Reading the interface between a nanobody and a cupin domain

The surface this nanobody covers belongs to a Cupin type-2 domain-containing protein from Methylobacterium. It takes in the target's N-terminal segment, a patch of mostly hydrophobic strand residues, and a stretch bearing histidine and glutamate. Structures and outcomes here are all computed, and none has been checked by experiment.

Target sequence: MSGVIDVPGFRGTVIGTVGTMTIVRGTLHGELAAHVAETDELVVVLSGAIVVQVDGSCKNLQPGDCSVIPKGTEHRVSAADPSLVVIVAR

Starting nanobody: EVQLVESGGGLVQPGGSLRLSCAASGFTFSKRYMSWVRQAPGKGLEWVSYISKDGSTTNYADSVKGRFTISRDNSKNTLYLQMNSLRAEDTASYYCARGGYWSAFSGVWGQGTLVTVSS

Predicted structure:
Amino acid sequence: MSGVIDVPGFRGTVIGTVGTMTIVRGTLHGELAAHVAETDELVVVLSGAIVVQVDGSCKNLQPGDCSVIPKGTEHRVSAADPSLVVIVAR
Amino acid sequence: EVQLVESGGGLVQPGGSLRLSCAASGFTFSKRYMSWVRQAPGKGLEWVSYISKDGSTTNYADSVKGRFTISRDNSKNTLYLQMNSLRAEDTASYYCARGGYWSAFSGVWGQGTLVTVSS
């Protein structure tokens, strides 16, 4: 059963699982609303560029970059132009 | 051991309202994000909404924003979805899911409750 995620700023699909981790591939085309990570989350940039905000700090990510968002951390991600990412989370 | 039991689905006319409930057991409900997901006939699973542990943070899919409201009562271990201004495209089986945004797709779901929006 494939899952579609269609939320403000992001559209993607579940492309698989590894153990208990869900793998999502999608396009970030705005700001994904802030939420608290229940486990460590991995965000990988495939194309474009994104900004990851964690506790007031910003990281700019380019294709090939990744960021680990620690468990319990409120975070948001955004892109000025449509950007392709993979998200791995539990 | 973990159980999620959805209820409140049914047949409703376009523009109508329904309130779904999900009774949770077998885990500490108040320490988990909860989600609603849905599956329209012959389609893939679509995430609908999540709510944080204490209910202070919510988020919604574009397709339902402004029409649906997620809520929870931690004293009753119950998750709710208020659905207003229902449309034919909201016809689906609705599932209560343990977890937030991403982990709702990990497969810990109830049996579902069917909502049919038809004149």

Numbering runs sequentially along each chain, without an antibody scheme. At the start, binder W102 in CDR3 lies among target I5, F10, V24, L32, I87 and A89. Binder R32 in CDR1 forms a salt bridge with target E38, and framework residues L45 and W47 make backbone hydrogen bonds with target V4. Every mutation is in the binder, and each round is compared with the current lead, initially this design.

What do G99S and Y101F do together in CDR3? Predicted binding is essentially unchanged, so the starting design stays. Glycine 99 only grazes target E38, and serine finds no lasting partner. Phenylalanine keeps tyrosine's contacts with target V7 and L32 and adds H35, suggesting that the hydroxyl matters little.

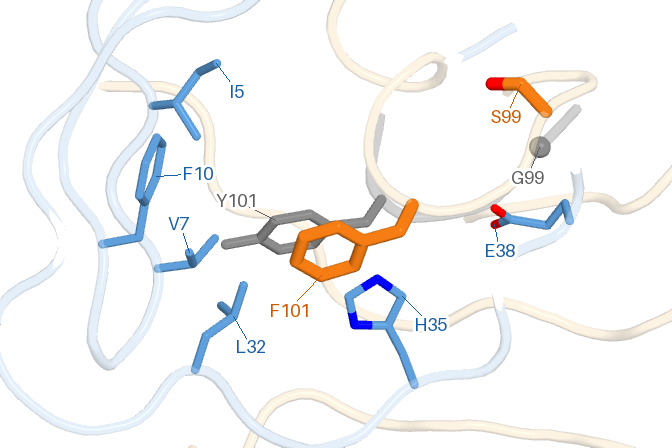
G99S and Y101F near target V7, L32, H35 and E38, with old side chains gray, new ones orange and target residues blue. Dashes in these pictures mark polar contacts in a single prediction; the description keeps to bonds found in a majority of the models.

And if Y101F comes with S103P? The pair is predicted to impair binding, and the complex cannot be modelled reliably. Serine 103 normally rests against target R90 and hydrogen bonds to its backbone. Proline lacks the hydroxyl and stiffens the loop, making it the likelier cause, though it is not tested alone.

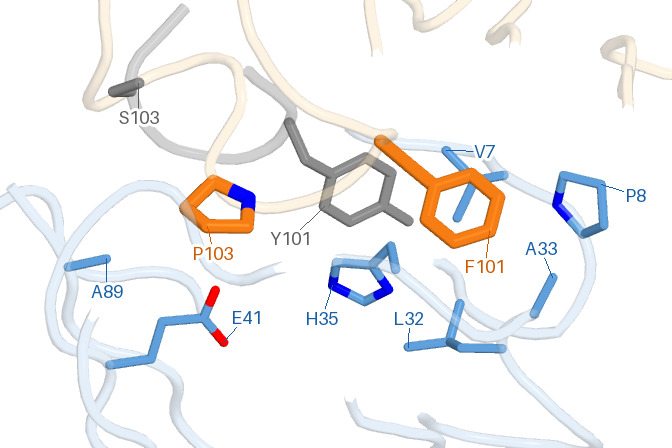
Y101F and S103P near target V7, L32, H35 and A89.

How does Y50V fare in CDR2? It makes no appreciable difference in silico and is not kept. Tyrosine touches target H35 and hydrogen bonds to the A34 backbone, whereas the shorter valine holds no consistent contact. Those tyrosine interactions apparently contribute little.

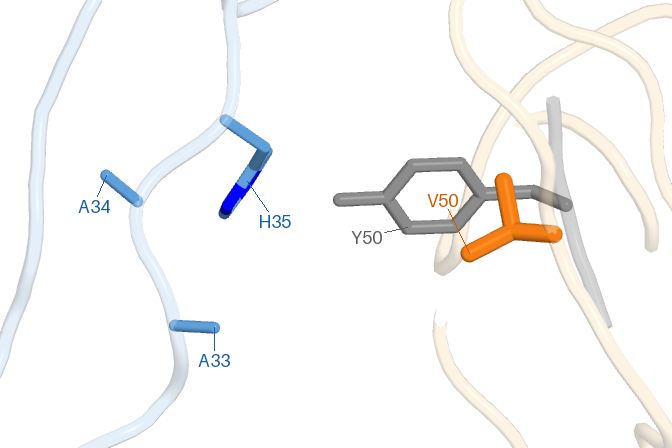
Y50V beside target A33, A34 and H35.

What about Y50K with Y101M? This pair is expected to enhance affinity greatly and becomes the current lead. Lysine forms a salt bridge with target E38 and hydrogen bonds to H35 and the V36 backbone, a good match for its long, positively charged side chain. Residue 101 leaves target V7 and L32 to lie against H35, its backbone bonding to E38. The nanobody repositions: its R32 gives up the salt bridge, while its L45 gains a backbone bond with target D6. Neither mutation can take the credit alone.

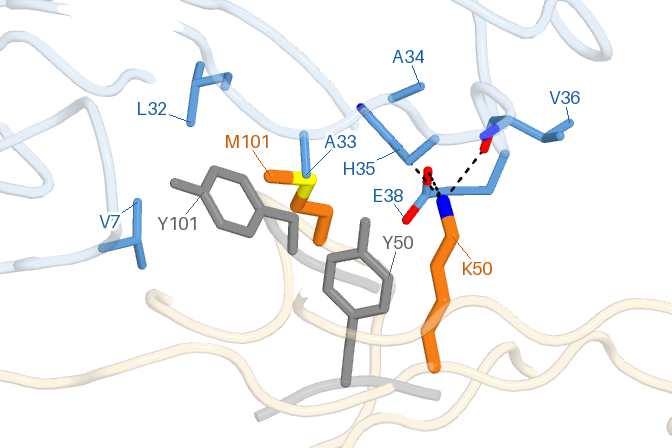
Y50K and Y101M among target V7, L32, H35, V36 and E38.

What follows from M101Y plus F105M? The predicted effect is strongly negative. Tyrosine touches target L32 and H35 but loses the backbone bond to E38. Methionine 105 keeps phenylalanine's contact with target I5 and adds G3 and V14. However, the binder slips toward its starting arrangement, losing the bonds from its K50 to target H35 and its L45 to target D6.

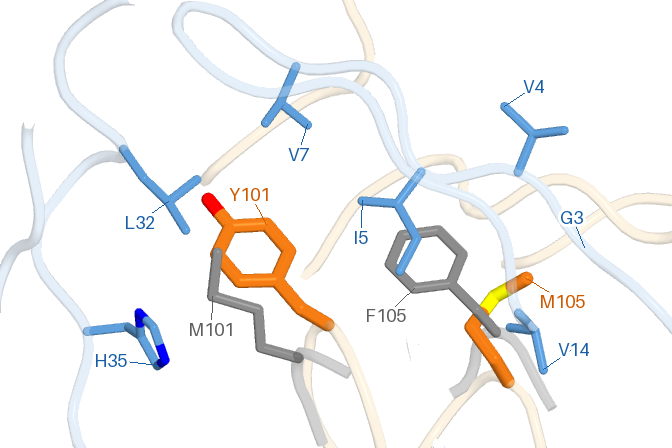
M101Y and F105M near target I5, V14, L32 and H35.

How do N59Y and G100K compare with the current lead? They underperform badly in silico. In CDR2, residue 59 trades target H35 for V7 and A33. Where glycine 100 only brushes target E38, lysine leans on it and forms a salt bridge with E41. The binder moves and loses the same K50 and L45 bonds, which may outweigh the new charge pair.

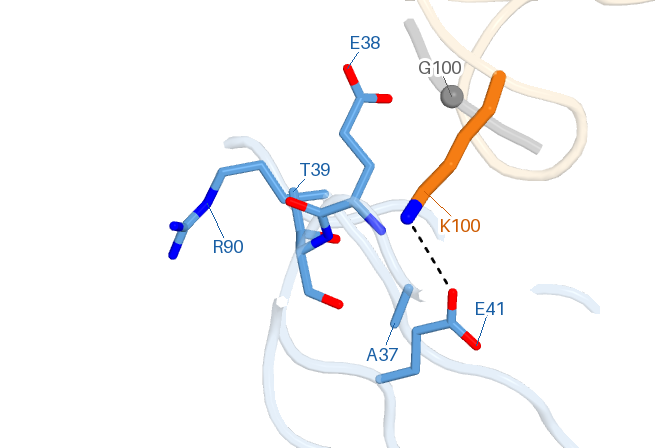
G100K near target E38, T39 and E41.

What happens with M101Y and S106I? They are predicted to impair binding severely, and no dependable placement emerges. The mutations replace the methionine beside target H35 and a CDR3 serine that touches target V14 and hydrogen bonds to T22. Their separate effects cannot be told apart.

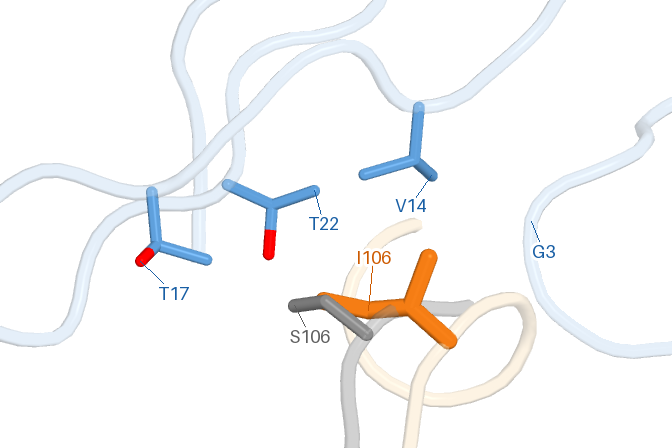
S106I near target V14, T17 and T22.

What does S106G do alone? Expected affinity stays about level, and the current lead stands. Glycine loses the hydrogen bond to target T22 and only skims V14, T17 and T22, so that bond seems dispensable.

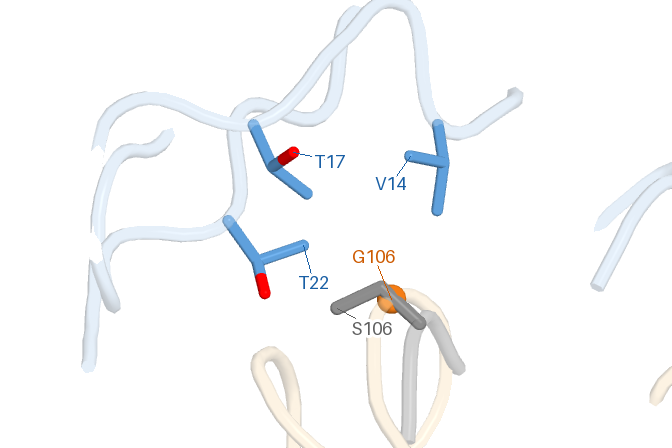
S106G beside target V14, T17 and T22.

Where do K50N and W102I take the design? Together they are expected to reduce affinity sharply. Asparagine keeps none of lysine's contacts with target H35, V36 and E38. Isoleucine retains target V24, I87 and A89 and adds T22, but misses F10 and L32, which the broad tryptophan ring reaches. The binder shifts, and either loss could be responsible.

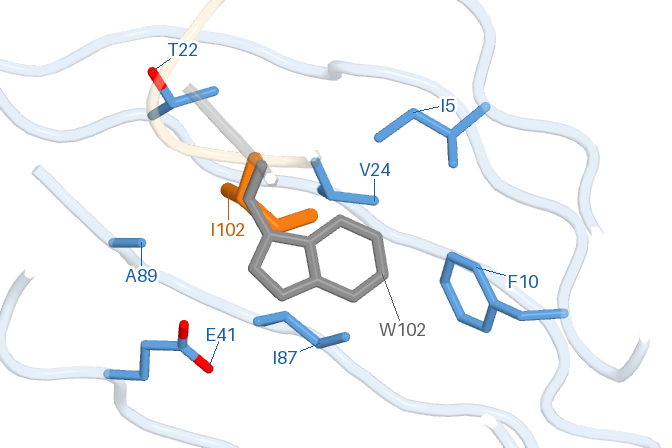
W102I among target F10, T22, V24, I87 and A89.

What is the effect of K50W with S103H? It is predicted to be heavily negative. Tryptophan has no charge to offer target E38 and finds no stable contact. Histidine keeps serine's bond to the target R90 backbone and adds bonds to E38 and T39, yet these do not rescue a displaced binder.

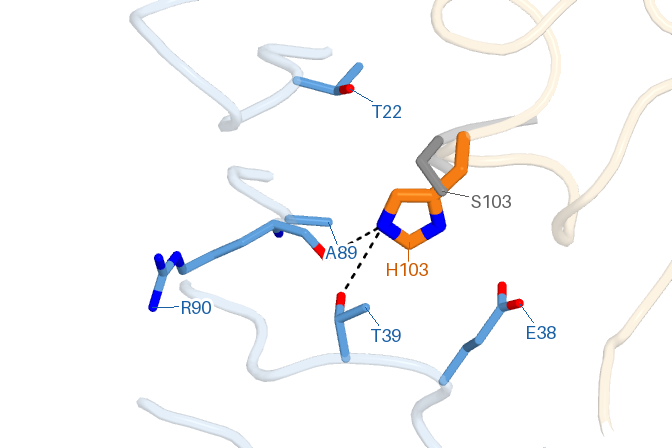
S103H near target E38, T39, A89 and R90.

How does S103G perform? It underperforms the current lead in silico. Glycine loses the hydrogen bond to target R90 and makes only faint contact there and at T22. The binder also moves, so serine may help hold the loop in position.

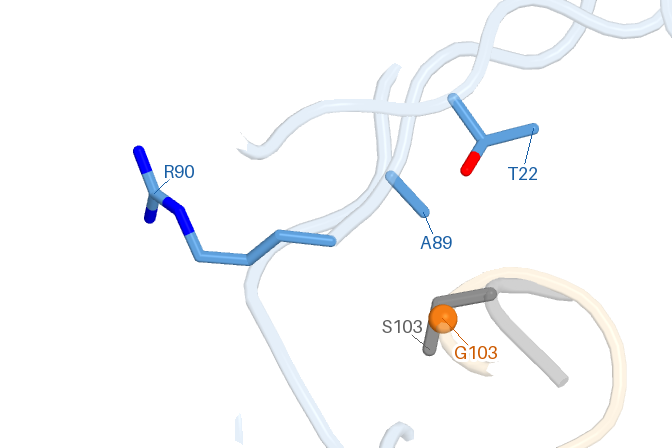
S103G beside target T22, A89 and R90.

What does S106Q bring? It is expected to reduce affinity. Glutamine touches target T17 and T22 but gives up V14 and the T22 hydrogen bond. Since glycine loses that bond without penalty, extra bulk is the more plausible explanation.

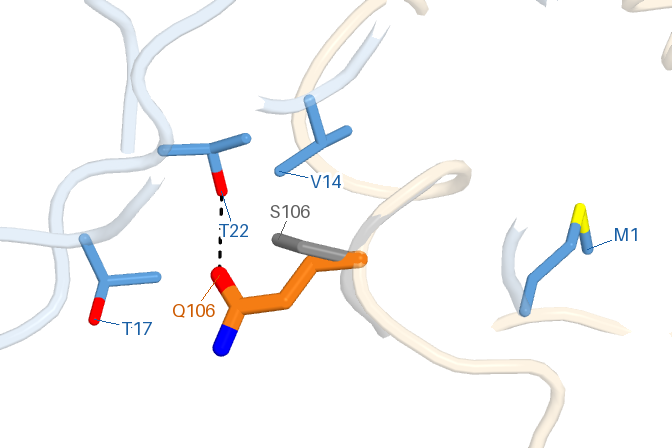
S106Q near target V14, T17 and T22.

How does the loop respond to G100P? This mutation is predicted to impair binding greatly, leaving no trustworthy model of the complex. Glycine hardly meets target E38, so its value may lie in a backbone shape that proline cannot adopt.

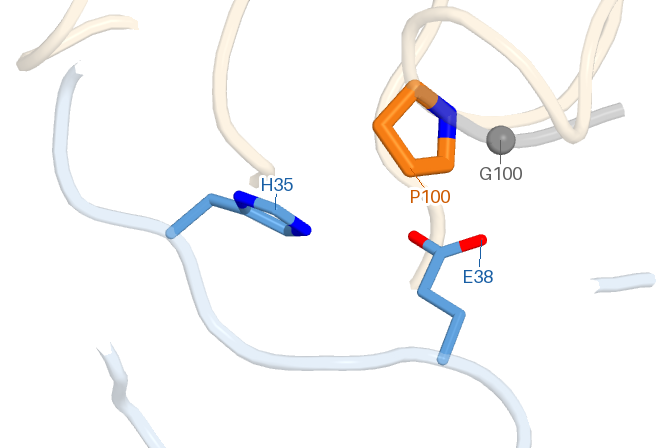
G100P near target H35 and E38.

What comes of combining M101Y and W102I? The design underperforms by a wide margin in silico. Residue 101 abandons target H35 and E38 for I5, V7 and L32, while isoleucine again misses F10 and L32. The binder shifts, and its K50 loses the bond to target H35.

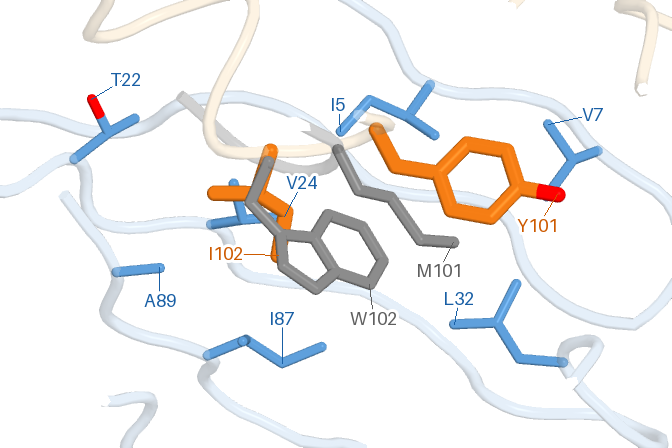
M101Y and W102I among target I5, V7, V24, L32 and I87.

And M101I by itself? The predicted effect is strongly negative, with no reliable binding arrangement. Isoleucine is hydrophobic too, but branches close to the backbone. Methionine's flexible, unbranched chain may better fit against target H35 while its backbone bonds to E38.

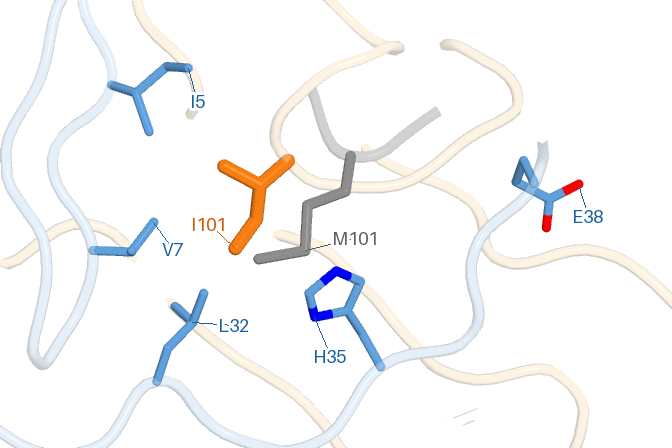
M101I near target L32, H35 and E38.

What does S103Y change? It is expected to reduce affinity substantially. Tyrosine touches target E38, A89 and R90 and hydrogen bonds to E41 and the E38 backbone. Serine's bond to R90 disappears and the binder is displaced, suggesting that the ring is too large for the current arrangement.

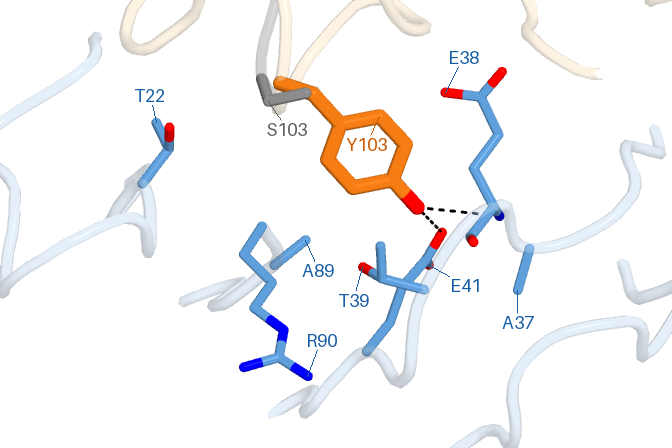
S103Y among target E38, E41, A89 and R90.

How does Y33W fare in CDR1? It is predicted to improve binding and becomes the current lead. Both rings lie against target E38, and the new contacts appear elsewhere: binder K50 settles against target H35, binder T57 meets target V36, and binder W102 hydrogen bonds to target E41. The larger ring may seat the surrounding loops more snugly.

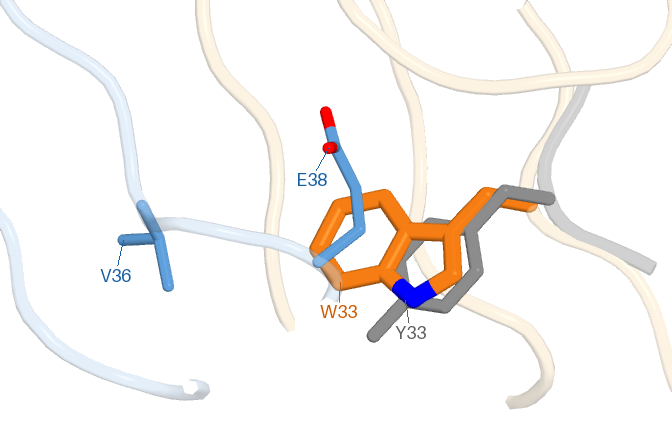
Y33W beside target V36 and E38.

What results from W33L with S106N? The pair is predicted to impair binding markedly. Leucine still touches target E38, and asparagine touches V14 and T22 without serine's hydrogen bond. Binder K50 lies less closely against target H35, and binder T57 and N59 lose their contacts with target V36. A smaller residue at 33 or a larger one at 106 could be the cause.

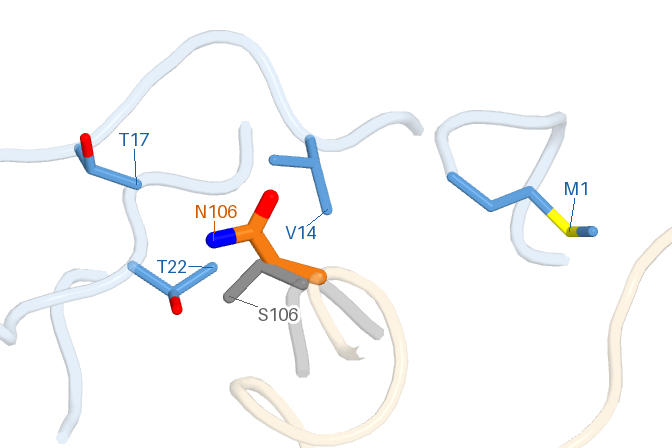
S106N near target V14, T17 and T22.

The best design overall carries Y33W, Y50K and Y101M. It far outperforms the starting nanobody in silico, and its interface is modelled with confidence.

Final nanobody: EVQLVESGGGLVQPGGSLRLSCAASGFTFSKRWMSWVRQAPGKGLEWVSKISKDGSTTNYADSVKGRFTISRDNSKNTLYLQMNSLRAEDTASYYCARGGMWSAFSGVWGQGTLVTVSS

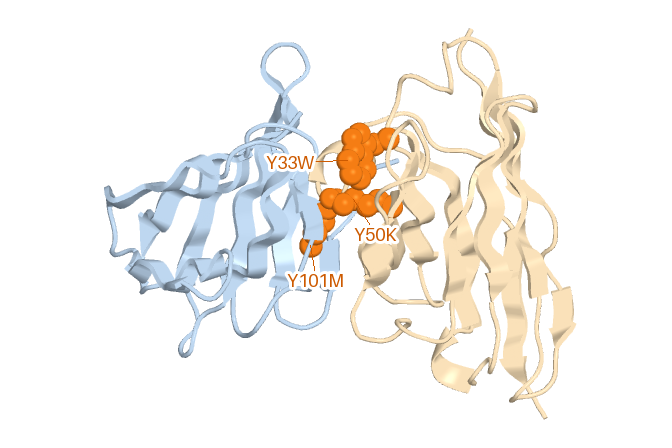
The whole final complex, with the target pale blue, the binder pale orange and side chains that differ from the start as orange spheres.

So what does this target want from a binder? Around target H35, V36 and E38, the predictions favor lysine at binder position 50 for charge and hydrogen bonds, flexible methionine at 101 alongside it, and a broad tryptophan ring at 33. The hydrophobic patch of target F10, V24, L32, I87 and A89 appears to suit tryptophan at binder position 102, although its replacements come only in pairs. Binder F105 covers target I5, and the backbone of binder L45 bonds with target V4 and D6.

Elsewhere in CDR3, the predictions favor small residues: glycine at 100, serine at 103 to reach target R90, and serine or glycine at 106. They argue against proline at 100 and probably 103, isoleucine at 101, and added bulk at 103 or 106. They also caution against pursuing extra contacts that displace the nanobody, since designs that lose the bond between binder L45 and target D6 consistently have weaker predicted binding.